The starting design is an antibody Fv modelled against a DUF3283 family protein from Aeromonas. All structures and binding changes described here are computed, and none has been measured.

Target sequence: MSHNLALLPSAERQRIELIKQAHLLVWRRRRNEIGREVVVAAIDEVDEEHREWFRQQLNAIRGQA

Starting design: VH: EVQLVESGGGLVQPGRSLRLSCTASGFTFEYARMDWVRQAPGKGLEWVAEIRNELEDYHTEYAESVKGRFTISRDDSKSIVYLQMNSLRTEDTALYYCTRVSKVLLLGGTLYFMSVWGKGTTVTVSS VL: DIQMTQSPSSVSASVGDRVTITCRASQSIGISLNWYQQKPGKAPKLLIYKVDSLRSGVPSRFSGSGSGTDFTLTISSLQPEDFASYFCQQRYTDVATFGGGTKVEME

Computed backbone of the complex, before any changes:
Amino acid sequence: MSHNLALLPSAERQRIELIKQAHLLVWRRRRNEIGREVVVAAIDEVDEEHREWFRQQLNAIRGQA
Amino acid sequence: EVQLVESGGGLVQPGRSLRLSCTASGFTFEYARMDWVRQAPGKGLEWVAEIRNELEDYHTEYAESVKGRFTISRDDSKSIVYLQMNSLRTEDTALYYCTRVSKVLLLGGTLYFMSVWGKGTTVTVSS
Amino acid sequence: DIQMTQSPSSVSASVGDRVTITCRASQSIGISLNWYQQKPGKAPKLLIYKVDSLRSGVPSRFSGSGSGTDFTLTISSLQPEDFASYFCQQRYTDVATFGGGTKVEME
Repeated sequence: MSHNLALLPSAERQRIELIKQAHLLVWRRRRNEIGREVVVAAIDEVDEEHREWFRQQLNAIRGQA
Repeated sequence: EVQLVESGGGLVQPGRSLRLSCTASGFTFEYARMDWVRQAPGKGLEWVAEIRNELEDYHTEYAESVKGRFTISRDDSKSIVYLQMNSLRTEDTALYYCTRVSKVLLLGGTLYFMSVWGKGTTVTVSS
Repeated sequence: DIQMTQSPSSVSASVGDRVTITCRASQSIGISLNWYQQKPGKAPKLLIYKVDSLRSGVPSRFSGSGSGTDFTLTISSLQPEDFASYFCQQRYTDVATFGGGTKVEME
């Protein structure tokens, strides 16, 4: 079942995609498949309005065992 | 405010050389991959070259049409990427764009895209 | 190298029209397909990455679909600012390849 993401506000759609990326980044880091530079570059790609929130999501996911 | 500013374009005769520069700001340049893309007058986009970051051993790739004649390089301390163009031909006439390459992760790999483009610098190769 | 065949090469359309642009790869590229928009006299900009993911700030009237070899960019209701050229790009291999472009112009 797919949802029509076009019906969501633009900022909410961006945050949904960013959470997916945050989980993938942390997962790849735990598996030693990427370095910190990949995470820094990912943060650089995030629009300014979501950047600090994205950092917080990364930290929260990292804190989960 | 990510910015890419190309320079060094001009009018040159066939067989001569030219070096383009692209000055980057607003992001962690040393972690990015950087590409050159060109567009001949009235034509489409043609990828030219890519240089990867230091952790990727500064690996380079070139389009077949420029292999052996063009060299991409970077200076991370100055946040500049270069394109040295030797043995220029009339078909190298184009607007040359500098681009930042970004990625998103997939479960089984990585997908790359050109996230930021400069305004370009014009190279005209004519007798 | 992977060849990217884009069609049509141009289309004349009016504001409000639905515009569909196709891109075919000479071999499977999975979902490693991006779309760029270039307005006259301007640098290209990223419109869609990974087939169907809209870049921040891109209106929802733009959509992408496809996988493997056949891909589509759709503009559901053309606006005046959408008259531009559109390019697909594969990045499945280390040698990136653009399609030939599609010029969307006012009828």

Numbering is sequential along each chain, with HC and LC marking the antibody's heavy and light chains. In CDR-H3, HC Leu105 lies against target Leu24, Leu25 and Arg28, while the loop's backbone hydrogen-bonds to target Gln21 and Arg28. Target Glu45 forms salt bridges with HC Arg100 and LC Arg55, and a hydrogen bond with HC Ser102. CDR-H1 rests on target Glu37, Val40 and Asp44. Each variant is built on and compared with the parent sequence, meaning the best design so far.

The first variant combines HC L105H and F113L, and its predicted verdict is detrimental. The model cannot place either new residue reliably. Histidine may be too polar for the target leucines that HC Leu105 touches, but HC Phe113, which rests on target Glu45, changes too, so neither swap can be blamed alone.

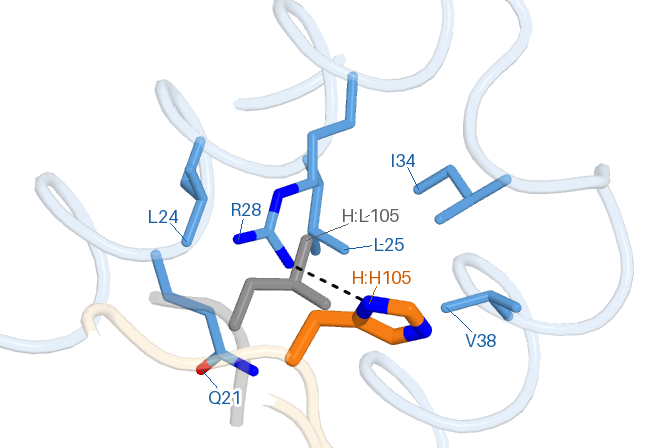
HC L105H, with the old side chain gray, the new one orange and target residues, including Leu24, Leu25 and Arg28, blue. Only one of the repeated predictions is pictured each time, with dashes for its possible hydrogen bonds; some don't hold up in repeat predictions, and the text doesn't count them.

Per the model, binding after HC Y31F moves neither up nor down. Phenylalanine lies against target Glu37 and Val40 just as tyrosine does, suggesting that the hydroxyl adds little at this CDR-H1 position. A tie leaves the parent sequence unchanged.

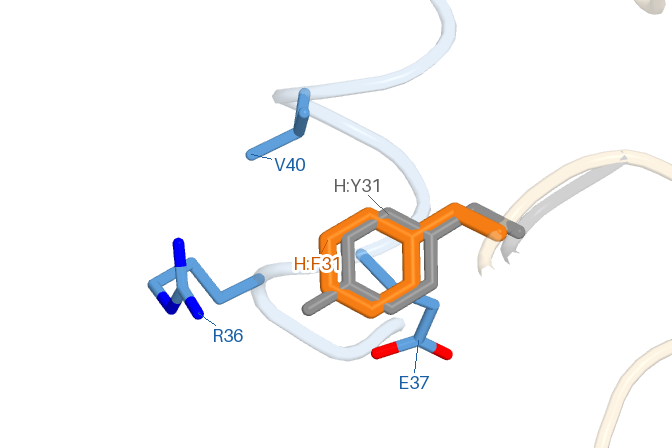
HC Y31F beside target Arg36, Glu37 and Val40.

In simulations of the complex, the HC F27R variant is predicted to bind less favorably than the parent sequence. The original CDR-H1 ring leans on target Asp44. Arginine might seem a natural partner for that acid, but it has no dependable modelled position, so the contacts leave the loss unexplained.

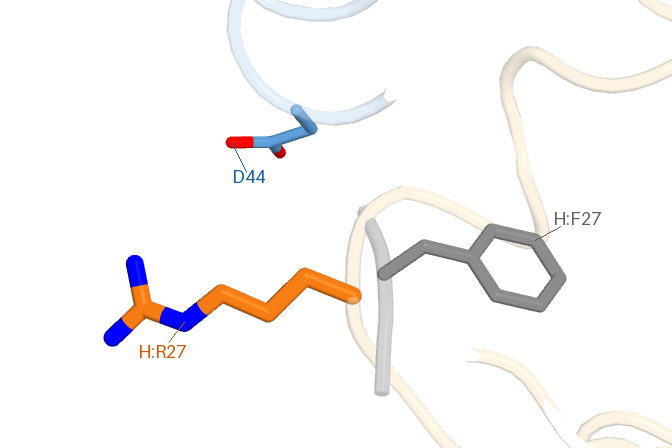
HC F27R beside target Asp44.

For HC S115N, the computed verdict is detrimental. This CDR-H3 serine only grazes target Glu45, and the placement of asparagine is uncertain. The larger amide may be hard to accommodate, though no contact demonstrates this.

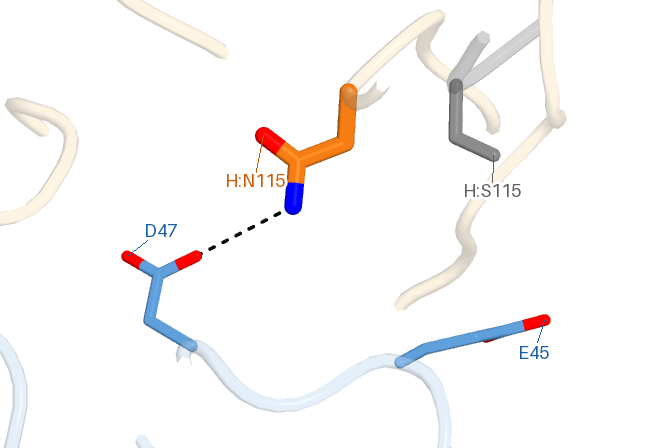
HC S115N with target Glu45 and Asp47.

After HC K103F, predicted binding moves upward. Lysine at this CDR-H3 position touches target Val38, whereas phenylalanine covers Val38, Ala41 and Ala42. These small nonpolar side chains on a helix plausibly offer a good seat for a flat ring. Although HC Leu105 loses its packing against target Arg28, the swap enters the parent sequence.

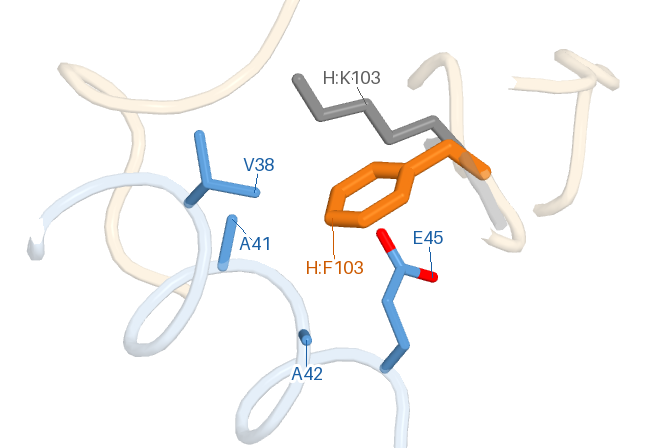
HC K103F with target Val38, Ala41, Ala42 and Glu45.

The HC L107E variant is expected to bind about as favorably as the parent sequence. Leucine in CDR-H3 rests against target Trp27, while glutamate merely brushes target Leu24 and Arg28. The tryptophan contact therefore seems dispensable, but the swap offers no advantage and is left behind.

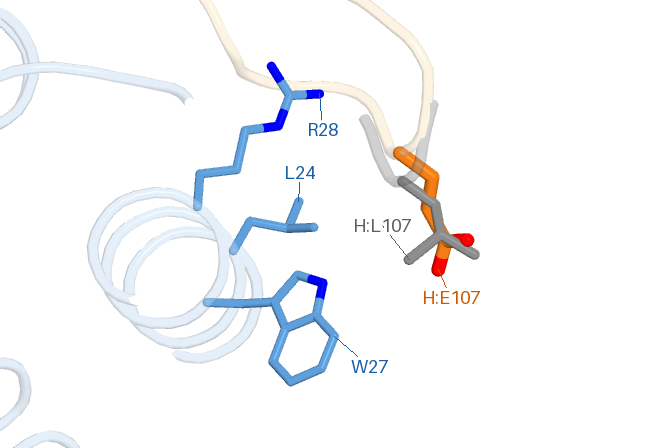
HC L107E near target Leu24, Trp27 and Arg28.

HC F103G receives a strongly detrimental prediction. Without a side chain, the position loses its hold on target Val38, Ala41 and Ala42, and a new hydrogen bond from HC Ser115 to target Glu45 does not compensate. Glycine probably leaves the nonpolar patch uncovered and may also loosen the loop.

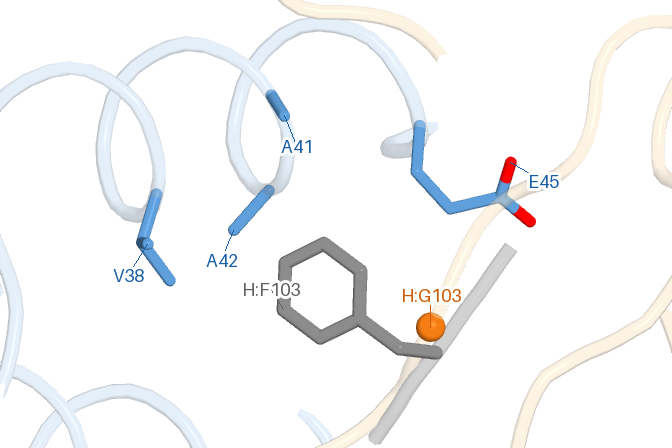
HC F103G with target Val38, Ala41, Ala42 and Glu45.

With HC Y31R and L55P together, modelled binding rises. HC Arg31 keeps tyrosine's contact with target Val40, gives up Glu37 and forms a salt bridge with Asp44. In CDR-H2, proline touches target Glu37 as leucine does. Elsewhere, HC Phe103 now reaches target Glu45, HC Phe27 leaves target Asp44, and HC Thr28 loses its packing against target Val40 and its backbone hydrogen bond to Asp44. The salt bridge is an appealing explanation, but proline could also help by stiffening its loop, and neither swap is tested alone. Both join the parent sequence.

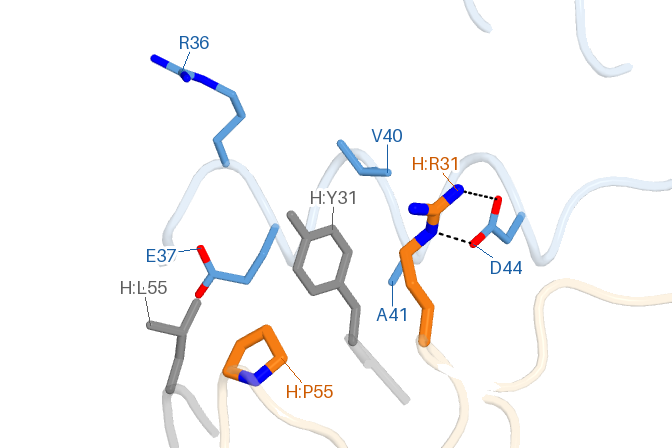
HC Y31R and L55P with target Glu37, Val40, Ala41 and Asp44.

In simulations, the variant pairing HC R31L with F103N is predicted to bind far less favorably. Neither replacement settles into a trustworthy position. Leucine cannot form the salt bridge to target Asp44, and asparagine is a small, polar substitute for the ring over target Val38, Ala41 and Ala42. Either or both could account for the drop.

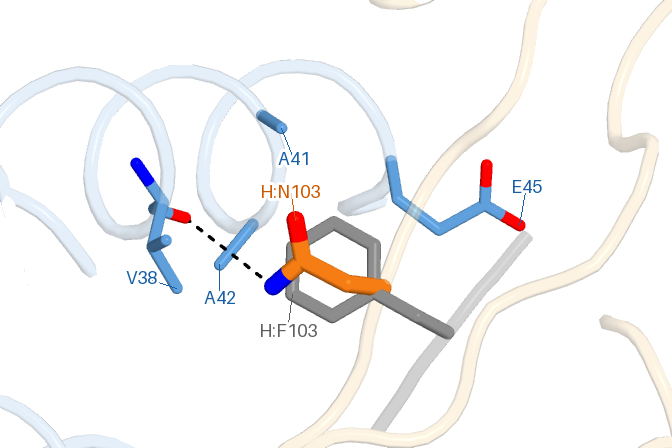
HC F103N with target Val38, Ala41, Ala42 and Glu45.

The model judges HC S102A detrimental. Alanine lacks the hydroxyl that hydrogen-bonds to target Glu45 and scarcely reaches that residue. HC Arg31 gains contact with target Ala41, but this apparently cannot offset depriving a carboxylate of a polar partner.

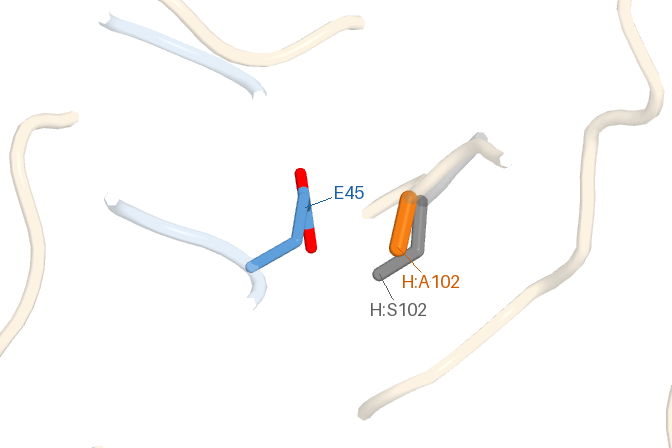
HC S102A beside target Glu45.

Computed binding after HC F103R moves sharply downward. The model gives no reliable picture of the arginine, but a charged group is probably a poor replacement for a ring covering target Val38, Ala41 and Ala42. This agrees with the earlier preference for phenylalanine over lysine: length alone seems insufficient.

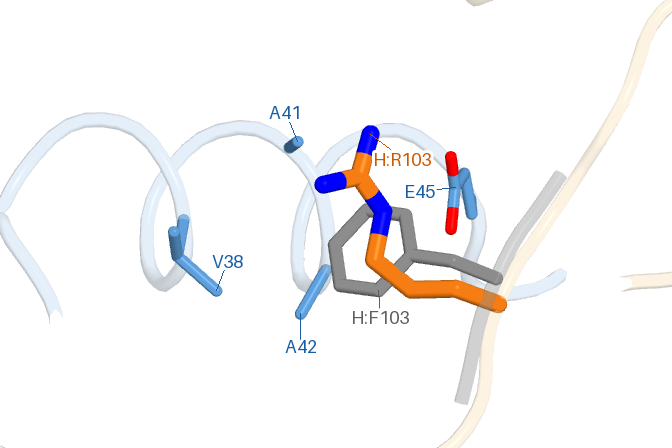
HC F103R with target Val38, Ala41, Ala42 and Glu45.

The HC R100Y variant is expected to bind far less favorably than the parent sequence. At the base of CDR-H3, the salt bridge to target Glu45 becomes a hydrogen bond from a neutral tyrosine. LC Ser56 picks up a hydrogen bond to target Asp47 without rescuing the variant. The positive charge probably matters, although the ring's shape may also be at fault.

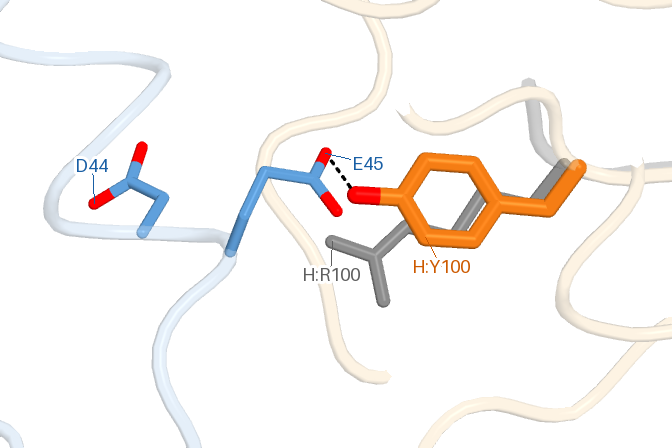
HC R100Y beside target Asp44 and Glu45.

For HC S102K with F103V, the predicted verdict is strongly detrimental. Both new side chains have uncertain placements. Lysine may be too long for the spot where serine bonds to target Glu45, and valine too short to span the ring's nonpolar patch, but their effects cannot be separated.

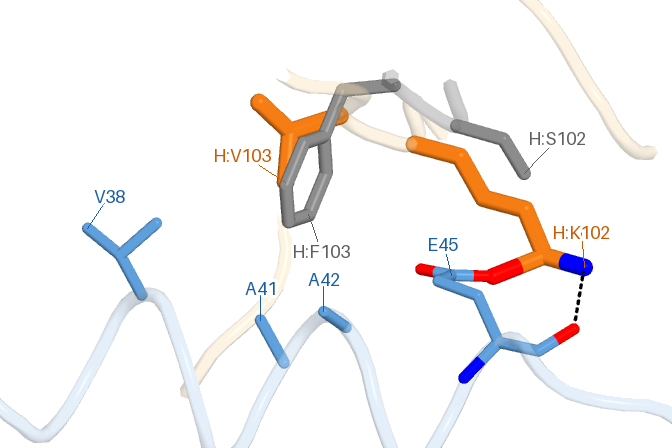
HC S102K and F103V with target Val38, Ala41, Ala42 and Glu45.

Per the model, HC L106F leaves binding about level. Both residues hydrogen-bond to target Arg28 through the CDR-H3 backbone, which may explain why exchanging the side chain matters little. The parent sequence keeps leucine.

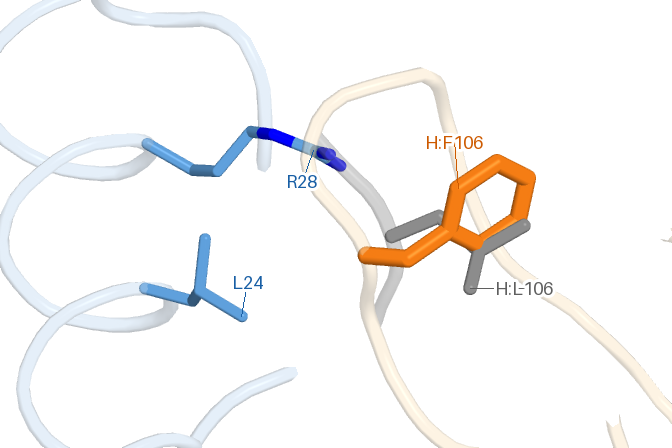
HC L106F near target Leu24 and Arg28.

Simulated together, HC T28K and L107E give predicted binding comparable to that of the parent sequence. In CDR-H1, lysine only skims target Asp44, as threonine now does, so no salt bridge results. Glutamate trades leucine's packing against target Trp27 for a backbone hydrogen bond to target Arg28. Neither swap is carried forward.

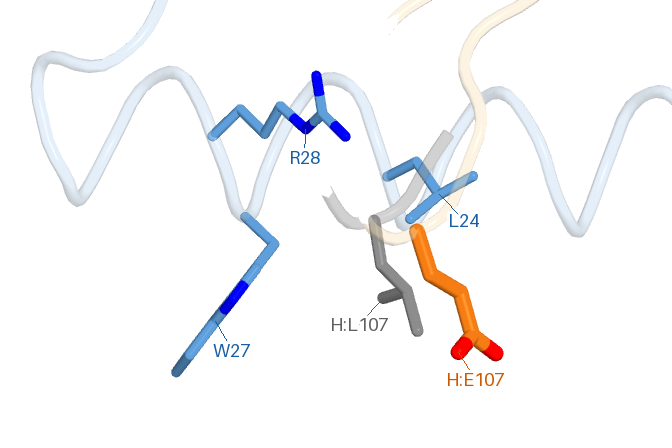
HC L107E with target Leu24, Trp27 and Arg28.

The computed verdict on HC V101R is detrimental. Valine and arginine alike make only glancing contact with target Glu45 from this CDR-H3 position, while HC Leu107 gains a backbone hydrogen bond to target Arg28. These contacts do not explain the decline.

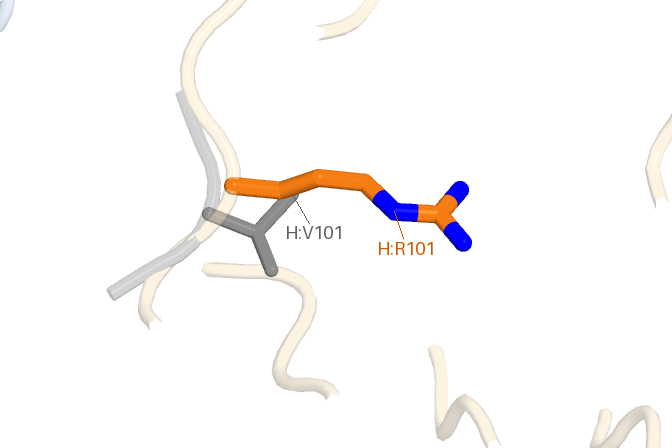
HC V101R, with no target residue close enough to be drawn.

After HC L105V, modelled binding moves upward. Valine preserves the backbone hydrogen bond to target Gln21 and the packing against Leu24 and Leu25, while HC Arg31 gains contact with target Ala41. The unchanged local contacts offer no clear reason, though a compact, beta-branched side chain may steady the loop. The swap joins the parent sequence.

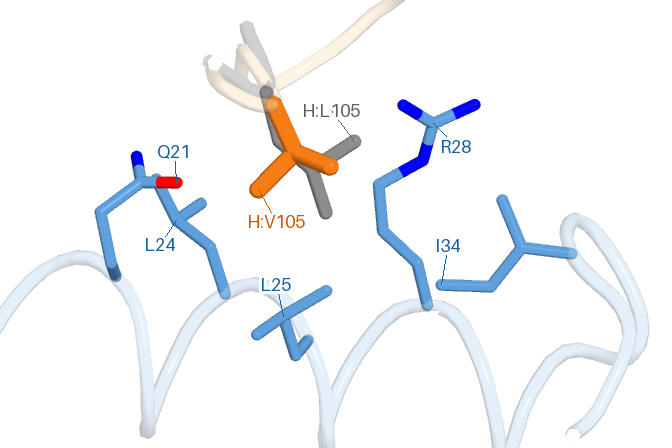
HC L105V with target Gln21, Leu24, Leu25 and Arg28.

Built on this updated parent sequence, the HC S102A variant is predicted to bind less favorably. The hydrogen bond to target Glu45 again dwindles to a faint contact. Seeing the same result in two backgrounds strengthens the inference that the hydroxyl is useful.

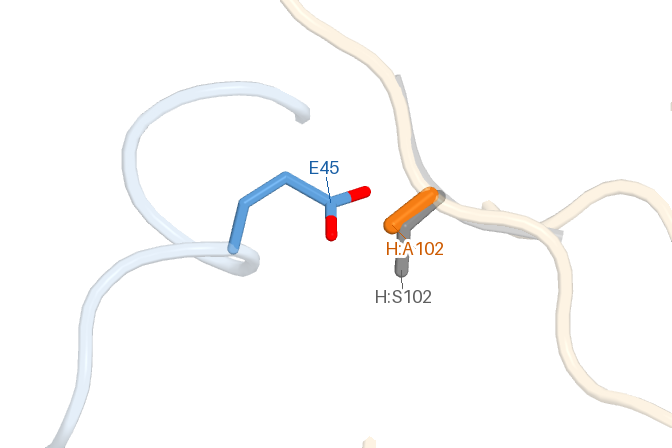
HC S102A next to target Glu45.

The best design overall carries HC Y31R, L55P, K103F and L105V. It is predicted to bind far better than the starting design, with moderate confidence in its modelled interface.

Final design: VH: EVQLVESGGGLVQPGRSLRLSCTASGFTFERARMDWVRQAPGKGLEWVAEIRNEPEDYHTEYAESVKGRFTISRDDSKSIVYLQMNSLRTEDTALYYCTRVSFVVLLGGTLYFMSVWGKGTTVTVSS VL: DIQMTQSPSSVSASVGDRVTITCRASQSIGISLNWYQQKPGKAPKLLIYKVDSLRSGVPSRFSGSGSGTDFTLTISSLQPEDFASYFCQQRYTDVATFGGGTKVEME

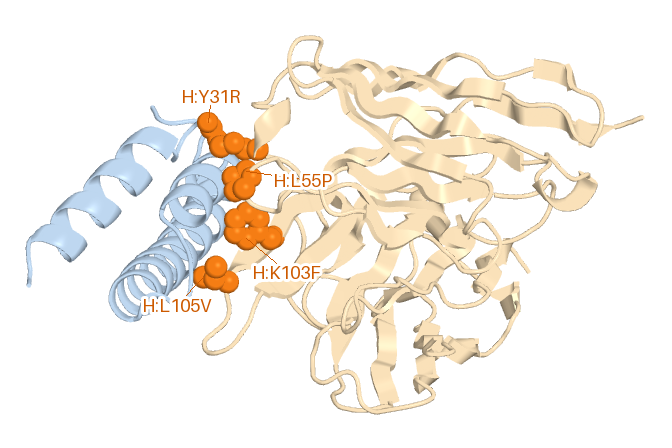
The whole final complex, with the target pale blue, the binder pale orange and side chains that differ from the start as orange spheres.

Against this target, the predictions favor covering two nonpolar helical patches while supplying partners for the nearby acids. The patch at target Val38, Ala41 and Ala42 prefers an aromatic ring, HC Phe103, and the one at target Leu24 and Leu25 suits a compact hydrophobic residue, HC Val105. Target Glu45 is best served by the charge of HC Arg100 and the hydroxyl of HC Ser102. HC Arg31, bridging to target Asp44, and HC Pro55, against target Glu37, are favored as a pair. The CDR-H3 backbone holds target Gln21 and Arg28, with some side-chain freedom at HC Leu106 and Leu107.

The predictions argue most strongly against putting glycine or a positive charge in place of HC Phe103, or trading the HC Arg100 salt bridge for a neutral hydrogen bond. They also discourage removing the HC Ser102 hydroxyl, enlarging HC Ser115 to asparagine, and replacing HC Phe27 or Val101 with arginine: a nearby acid is not enough to make a positive charge useful.